# Substitutions in an antibody Fv against a bacterial KTSC domain

The target, from a bacterial KTSC domain-containing protein: MERSPVSSSNVESVGYDEDSETLEVEFKNGTLYQYFDVPQSAFNGLVNADSVGGYLAENIKGVYRYSRV

The starting Fv, with its heavy and light variable domains: VH: QVQLQQSGPGLVKPSQTLSLTCGISGDSITTPYVWWNWLRQSPSRGLEWLGRTFTAYEPENDYAVSMKSRITINPDTSRNQFSLQLNSVTPEDTAVYYCARQIRDGSGGGGWAADVWGRGTLVTVSS VL: QSVLTQPPSASGTPGQRVTISCSGSSSITGENDVNWYQQVPGKPPKLLIYYNNQRPSGVSDRFSGSKSGTSASLAISGLQSEDEADYYCEAFDGDLEEYVFGGGTKLTVL

The two are predicted to dock like this:
């Protein structure tokens, strides 16, 4: 999945696939996670947030099912 | 009625590892939409959040930035408990340590709140 | 560094209404919901208010919360002697990407 870099203390880059509604997150420790059934509005909220890592922690993590890649 | 039972030594020498365990009764560590947290409280710094783990699948952990280099939170699904390890402690790590359950209300509220707390464990770091 | 600011103390007499403030920045109390905890000496914190203004089951309706802009407020009406405790606000800090607590307010019932 193509990802764009972000400014965050914990997140290196994020990407989104509209067709599968899958959010992919690369963390600075080198791990990759995919979050499933993430609506495009949540992805837009994430990339437009003042803090990408903050949005992720409050609105994505623990809210959507996920898999470590 | 969810209850959290903390255990671990109350005295740790400087440069050693602080280790605590939190047992869960009345809930499962793998419950979806639930984070399991460690916090601490001292007179000089007040209440501090240290980190959390989510274990509905493979563990997903968040740590406070100041703690990331020294902290590990390990879930143990077979024993329905989770542990805290804090490496290289100094007297500044002396505090009452708490474990807590953090939930997100599905009724339209936002964010996460700690609704169940352990009783606390005083850990003193001293030679 | 962003912190949540509370008055260090508050007081009232039985039956009065007391408010405790909690001020943060746009990236903390502006964007994120505020939780409140009550701590009786020698006990762990207890969740009192979550998501700015919601009460958990078992918490008296004498406790209420609100938020306006970056400032949150806890109100206690019909003050009782057992309300004497420390009160902490808490919110997610979007800049630090971690939960932060206010310094606490010691409430004295006169």
């Amino acid at each position: 999945m193509e990802r764009s870099p972000v400014s965050s203390s914990n997140v290196e880059s994020v990407g989104y696939d509209e067709d599968s509604e899958t959010l992919e997150v690369e963390f600075k420790n080198g791990t990759l996670y995919q979050y499933f059934d993430v609506p495009q509005s949540a992805f837009n909220g994430l990339v437009n947030a003042d803090s990408v890592g903050g949005y992720l922690a409050e609105n994505i993590k623990g809210v959507y099912r996920y898999s470590r890649v | 009625q969810v209850q959290l039972q903390q255990s671990g030594p109350g005295l740790v020498k400087p440069s050693q590892t602080l280790s605590l365990t939190c047992g869960i009764s009345g809930d499962s560590i793998t419950t979806p939409y639930v984070w399991w947290n460690w916090l601490r409280q001292s007179p000089s710094r007040g209440l501090e959040w240290l980190g959390r783990t989510f274990t509905a699948y493979e563990p997903e952990n968040d740590y406070a930035v100041s703690m990331k280099s020294r902290i590990t939170i390990n879930p143990d699904t077979s024993r329905n408990q989770f542990s805290l390890q804090l490496n290289s402690v100094t007297p500044e790590d002396t505090a009452v340590y708490y474990c807590a359950r953090q939930i997100r209300d599905g009724s339209g509220g936002g964010g996460w709140a700690a609704d169940v707390w352990g009783r606390g464990t005083l850990v003193t770091v001293s030679s | 560094q962003s912190v949540l600011t509370q008055p260090p103390s508050a007081s009232g007499t039985p039956g009065q209404r007391v408010t405790i403030s909690c001020s943060g920045s746009s990236s903390i109390t502006g964007e994120n919901d505020v939780n409140w905890y009550q701590q009786v000496p020698g006990k762990p914190p207890k969740l009192l208010i979550y998501y700015n203004n919601q009460r958990p089951s078992g918490v008296s309706d004498r406790f209420s919360g609100s938020k306006s802009g970056t400032s949150a407020s806890l109100a206690i009406s019909g003050l009782q002697s057992e309300d004497e405790a420390d009160y902490y606000c808490e919110a997610f800090d979007g800049d630090l990407e971690e939960y932060v607590f206010g310094g606490g307010t010691k409430l004295t019932v006169l």

The site centers on a target helix running from G53 to N59. The light chain meets this helix and the loops bearing S8–N10 and S51. The heavy chain reaches the helix, the K61–V63 loop and the strand residues Y35 and Y66. Numbering is sequential along each chain.

Nothing here is measured: all structures and binding effects are model predictions. Each trial modifies the parent, meaning the best design so far.

## Trial 1: heavy R52K and R104Q

After heavy R52K and R104Q, the predicted interface is far less stable. In the parent, heavy R52 hydrogen-bonds to the backbone of target A57, while heavy R104 bonds to the backbone of target E58 and rests against V63. The variant cannot be placed reliably. Lysine and glutamine may lack the reach and multiple hydrogen-bond donors of arginine, though either substitution could be responsible.

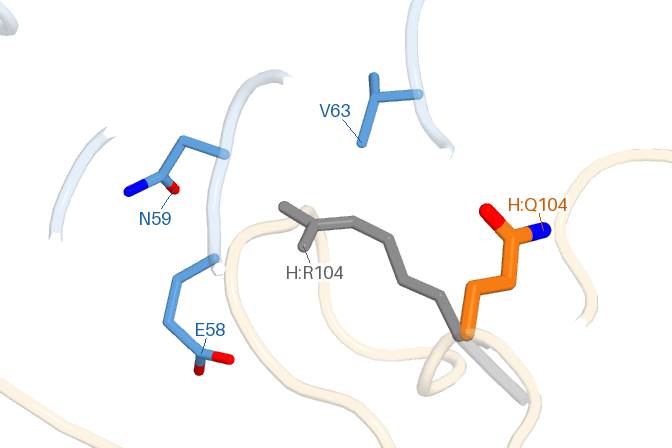
Heavy R104Q overlaid on the parent's pose near target E58, N59 and V63, with the old side chain gray, the new one orange and the target blue. Here and below, any dashes link polar atoms that lie close in one sampled model; only those that persist from model to model count as bonds in the text.

## Trial 2: heavy E60A and light N32Y

With heavy E60A and light N32Y, the binder is predicted to outperform the parent. In CDR-H2, alanine gives up glutamate's hydrogen bond to target Y35 and its packing on K61 and Y66, only grazing the latter. In CDR-L1, tyrosine lies against target E58, which asparagine hardly reached. Heavy W112 also gains a backbone hydrogen bond to that residue. Better helix coverage may outweigh the losses, but the effects are not separated. Both substitutions are kept.

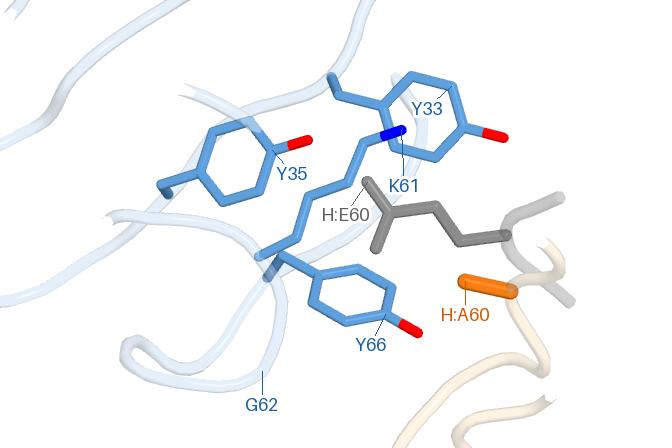
Heavy E60A beside target Y33, Y35, K61, G62 and Y66.

## Trial 3: heavy F54Y and W112T

For predicted binding, heavy F54Y with W112T is a large step backward. The parent's heavy F54 covers target G62 and Y66, and heavy W112 lies over target E58 and G62 while hydrogen-bonding to E58. No dependable pose emerges for the variant. Glycine leaves room for flat rings to approach, so losing tryptophan probably hurts, although the added tyrosine hydroxyl might too.

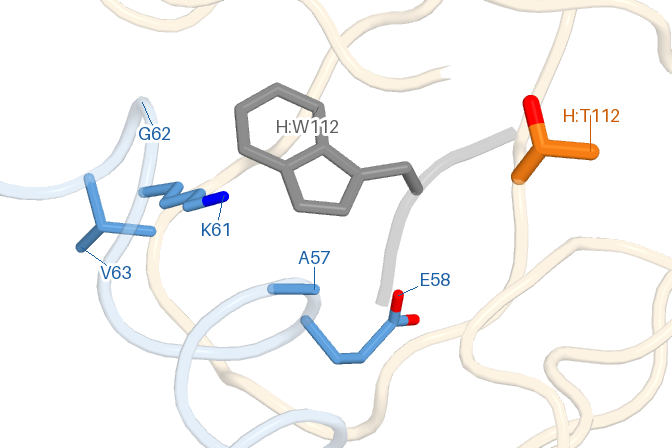
Heavy W112T overlaid on the parent's pose, with target A57, E58 and K61–V63.

## Trial 4: heavy Y57L

Carrying heavy Y57L, the binder is expected to bind far worse than the parent. This CDR-H2 tyrosine lies against target R65 and Y66, and with leucine the model finds no convincing placement. A branched side chain may fit poorly where the flat ring sits.

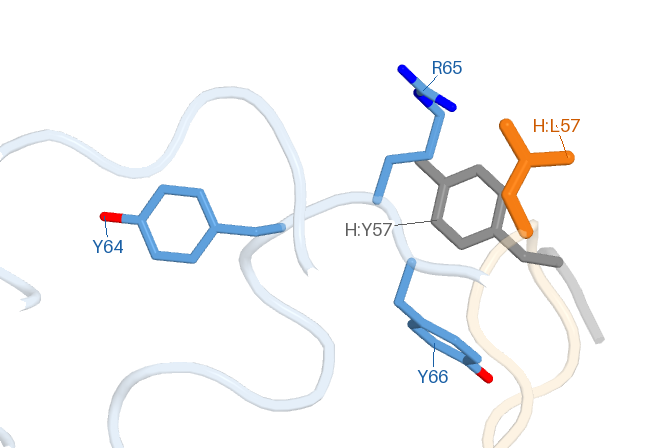
Heavy Y57L overlaid on the parent's pose, with target Y64, R65 and Y66.

## Trial 5: heavy R104Y and light F92L

If heavy R104Y and light F92L are introduced, predicted binding weakens sharply. The parent's heavy R104 hydrogen-bonds to target N59 and the E58 backbone, and light F92 covers target G54, A57 and E58. The variant's pose is uncertain. Tyrosine is unlikely to reproduce arginine's bonds, but both substitutions disturb helix contacts.

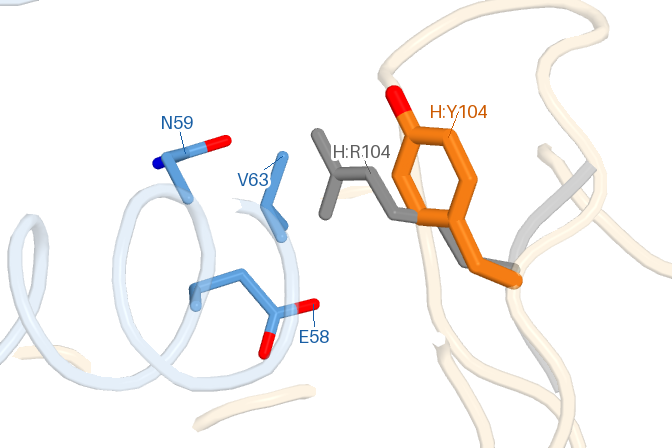
Heavy R104Y overlaid on the parent's pose, with target E58, N59 and V63.

## Trial 6: heavy V34T and A60L

The modelled interface is more stable after heavy V34T and A60L. Heavy position 34 has no persistent target contact before or after. At heavy 60, leucine extends alanine's glancing contact into packing against target Y33, K61 and Y66. Two rings and lysine's hydrocarbon stem suit a nonpolar partner, making leucine the likelier contributor, though it is not tested alone. Heavy W112 loses its backbone bond to target E58. Both substitutions carry forward.

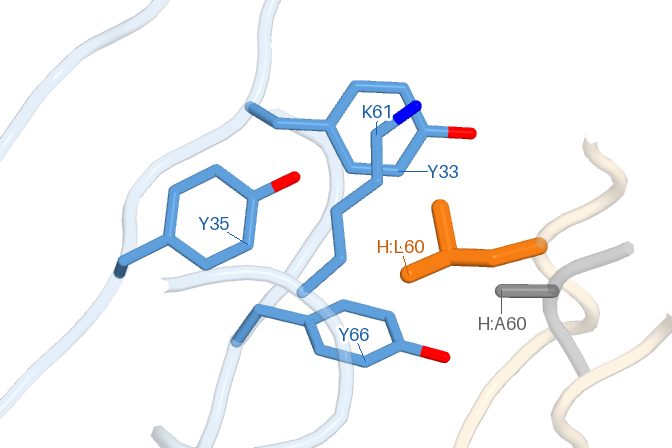
Heavy A60L among target Y33, Y35, K61 and Y66.

## Trial 7: light F92L

With light F92L alone, the binder outperforms the parent in the model. This CDR-L3 residue keeps its contacts with target G54 and E58 but releases A57. Heavy W112 gains a hydrogen bond to the target A57 backbone, light D95 gains a backbone bond to target S9, and heavy D62 packs against target K61. The smaller side chain may let neighboring loops settle closer. Leucine stays, and the result points toward heavy R104Y as the problem in trial 5.

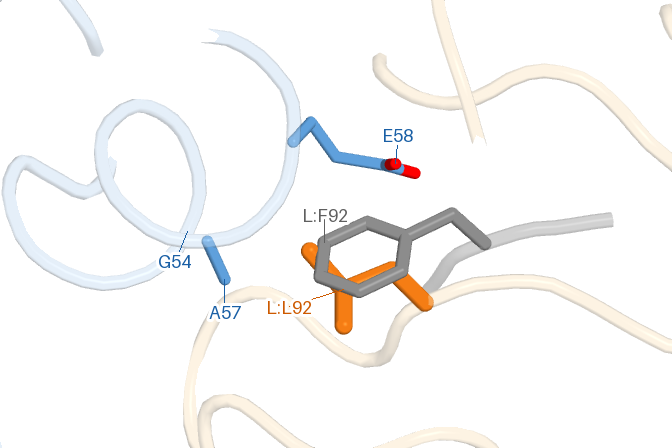
Light F92L beside target G54, A57 and E58.

## Trial 8: heavy E58H and R104E

In terms of computed binding, heavy E58H with R104E is a major setback. The parent's heavy E58 hydrogen-bonds along the target strand at Y66 and R68 and leans on R68. The variant has no reliable pose. Glutamate at heavy 104 cannot donate arginine's hydrogen bonds and would put negative charge near target E58, a plausible cause, though histidine may contribute.

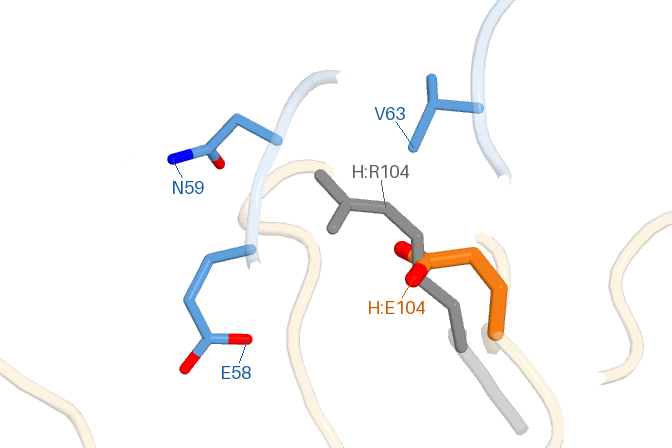
Heavy R104E overlaid on the parent's pose, with target E58, N59 and V63.

## Trial 9: heavy F54A

Carrying heavy F54A, the binder is predicted to bind worse than the parent. Phenylalanine covers target G62 and Y66, whereas alanine only brushes Y66. This isolated substitution suggests that the ring supplies useful nonpolar packing.

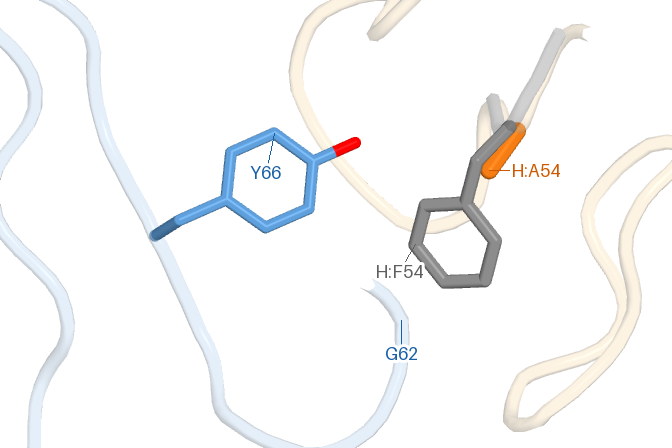
Heavy F54A beside target G62 and Y66.

## Trial 10: heavy F54L and Y57L

Introducing heavy F54L and Y57L is expected to weaken binding greatly. Heavy L54 preserves contact with target G62 and Y66, and heavy A56 gains packing on Y66. Heavy L57, however, loses target R65 and scarcely reaches Y66. Together with trial 4, this makes Y57L the stronger suspect.

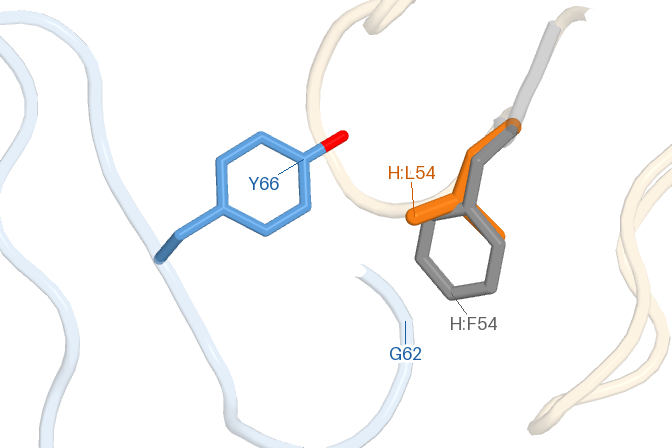
Heavy F54L with target G62 and Y66.

## Trial 11: heavy Y57G and light Y32W

After heavy Y57G and light Y32W, the interface is computed to be more stable. Light W32 retains target G54 and E58 and adds Y55, spreading a larger ring over the helix. Heavy G57 gives up tyrosine's packing, yet heavy A56 and P59 gain backbone hydrogen bonds to target Y66 and Y33, respectively. Light Y99 gains packing on target E58, while heavy D62 loses packing on K61.

Glycine may let CDR-H2 approach the strands in a way leucine cannot, or tryptophan may compensate for its cost. Both enter the parent.

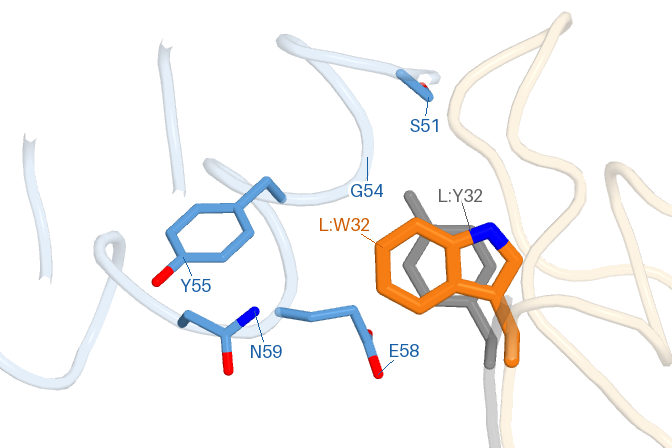
Light Y32W with target S51, G54, Y55, E58 and N59.

## Trial 12: heavy F54L and light G94T

With heavy F54L and light G94T, the binder is predicted to underperform the parent. Heavy L54 holds target Y66 but loses G62. Light T94 keeps the backbone bond to target S51 and adds packing there. However, light W32 slips off target G54 and E58, and light D33 ends up near the like-charged E58. Threonine may shift the light-chain loops, but neither substitution is isolated.

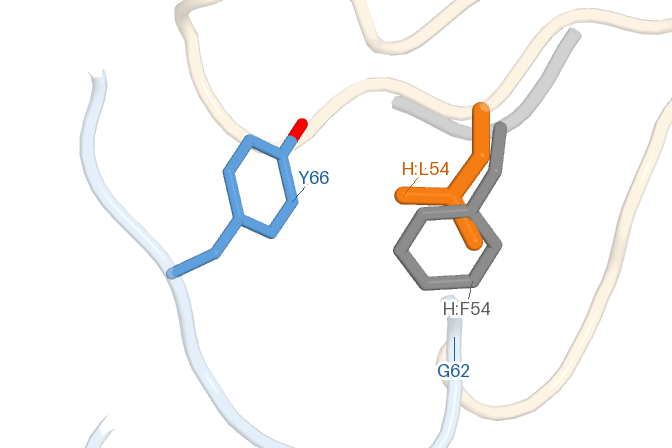
Heavy F54L next to target G62 and Y66.

## Trial 13: heavy Y33T and light D95S

For modelled binding, heavy Y33T with light D95S is a step backward. Threonine loses the CDR-H1 tyrosine's packing on target V63, and serine loses aspartate's backbone bond to target S9. Light E97 adds a bond to S9, and heavy G57 replaces A56 in bonding to target Y66, but these adjustments apparently fall short. Either loss could matter.

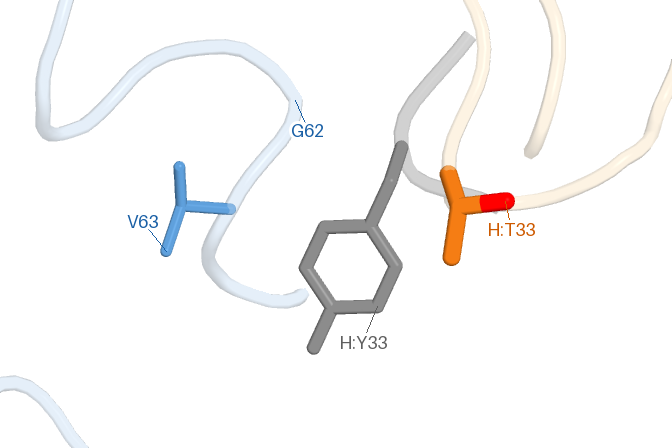
Heavy Y33T beside target G62 and V63.

## Trial 14: heavy R104M and light E97N

Carrying heavy R104M and light E97N, the binder is expected to bind much worse. The parent's light E97 hydrogen-bonds to side chains and backbone across target S8–N10 and touches G53. The variant yields no trustworthy pose. Shorter, neutral asparagine may fail to sustain that network, while methionine cannot make heavy R104's bonds to the helix.

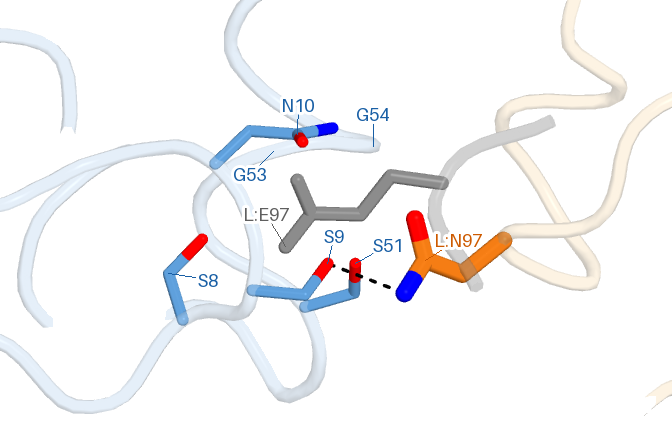
Light E97N with target S8–N10, S51, G53 and G54.

## Trial 15: light Y99D

If light Y99D is introduced, predicted binding drops steeply. This CDR-L3 tyrosine both hydrogen-bonds to and packs against target E58, whereas aspartate makes no lasting contact and may repel it. Heavy P59 loses its bond to target Y33, and heavy E58 its packing on target R68. New packing on target N10, K61 and G62 does not appear to compensate.

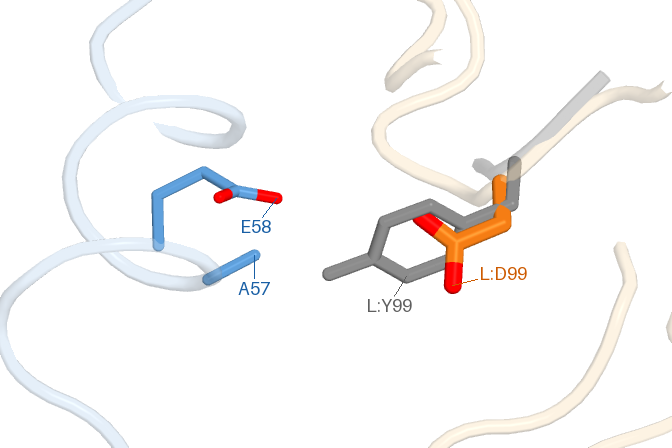
Light Y99D near target A57 and E58.

## Trial 16: heavy R52T and F54L

The predicted interface is far less stable after heavy R52T and F54L. These replace the arginine that bonds to the target A57 backbone and the ring covering G62 and Y66, and no credible pose results. Variants with F54L retain a pose in trials 10 and 12, so short threonine failing to reach the helix is the likelier explanation.

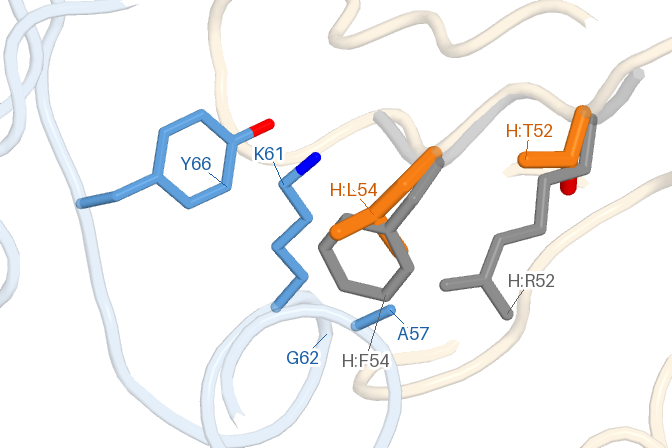
Heavy F54L and R52T overlaid on the parent's pose, with target A57, K61, G62 and Y66.

## The resulting design

The best design comes from trial 11 and carries heavy V34T, Y57G and E60L with light N32W and F92L. It is predicted to bind far better than the start, and its interface is modelled with confidence.

Its sequence: VH: QVQLQQSGPGLVKPSQTLSLTCGISGDSITTPYTWWNWLRQSPSRGLEWLGRTFTAGEPLNDYAVSMKSRITINPDTSRNQFSLQLNSVTPEDTAVYYCARQIRDGSGGGGWAADVWGRGTLVTVSS VL: QSVLTQPPSASGTPGQRVTISCSGSSSITGEWDVNWYQQVPGKPPKLLIYYNNQRPSGVSDRFSGSKSGTSASLAISGLQSEDEADYYCEALDGDLEEYVFGGGTKLTVL

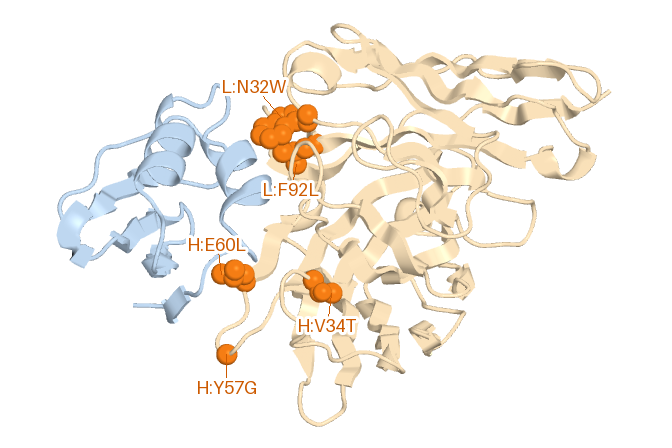
The final complex, with the target pale blue, the binder pale orange and side chains that differ from the start as orange spheres.

## What the predictions favor

At the target helix, the predictions favor surrounding E58 with packing and hydrogen bonds: tyrosine at light 99, leucine at light 92, and large aromatics at light 32 and heavy 112. They also favor arginines at heavy 52 and 104, whose donors suit the backbone near the helix end. Every replacement of these arginines fares much worse, although always alongside another substitution.

Around target Y66, the preferred arrangement is phenylalanine at heavy 54, leucine at heavy 60, and backbone hydrogen bonds from a CDR-H2 with glycine at 57. Paired trials give more tentative support to heavy Y33 against target V63 and light E97 at the S8–N10 loop.

The predictions argue against leucine at heavy 57, shrinking heavy F54, and bringing acidic side chains near target E58.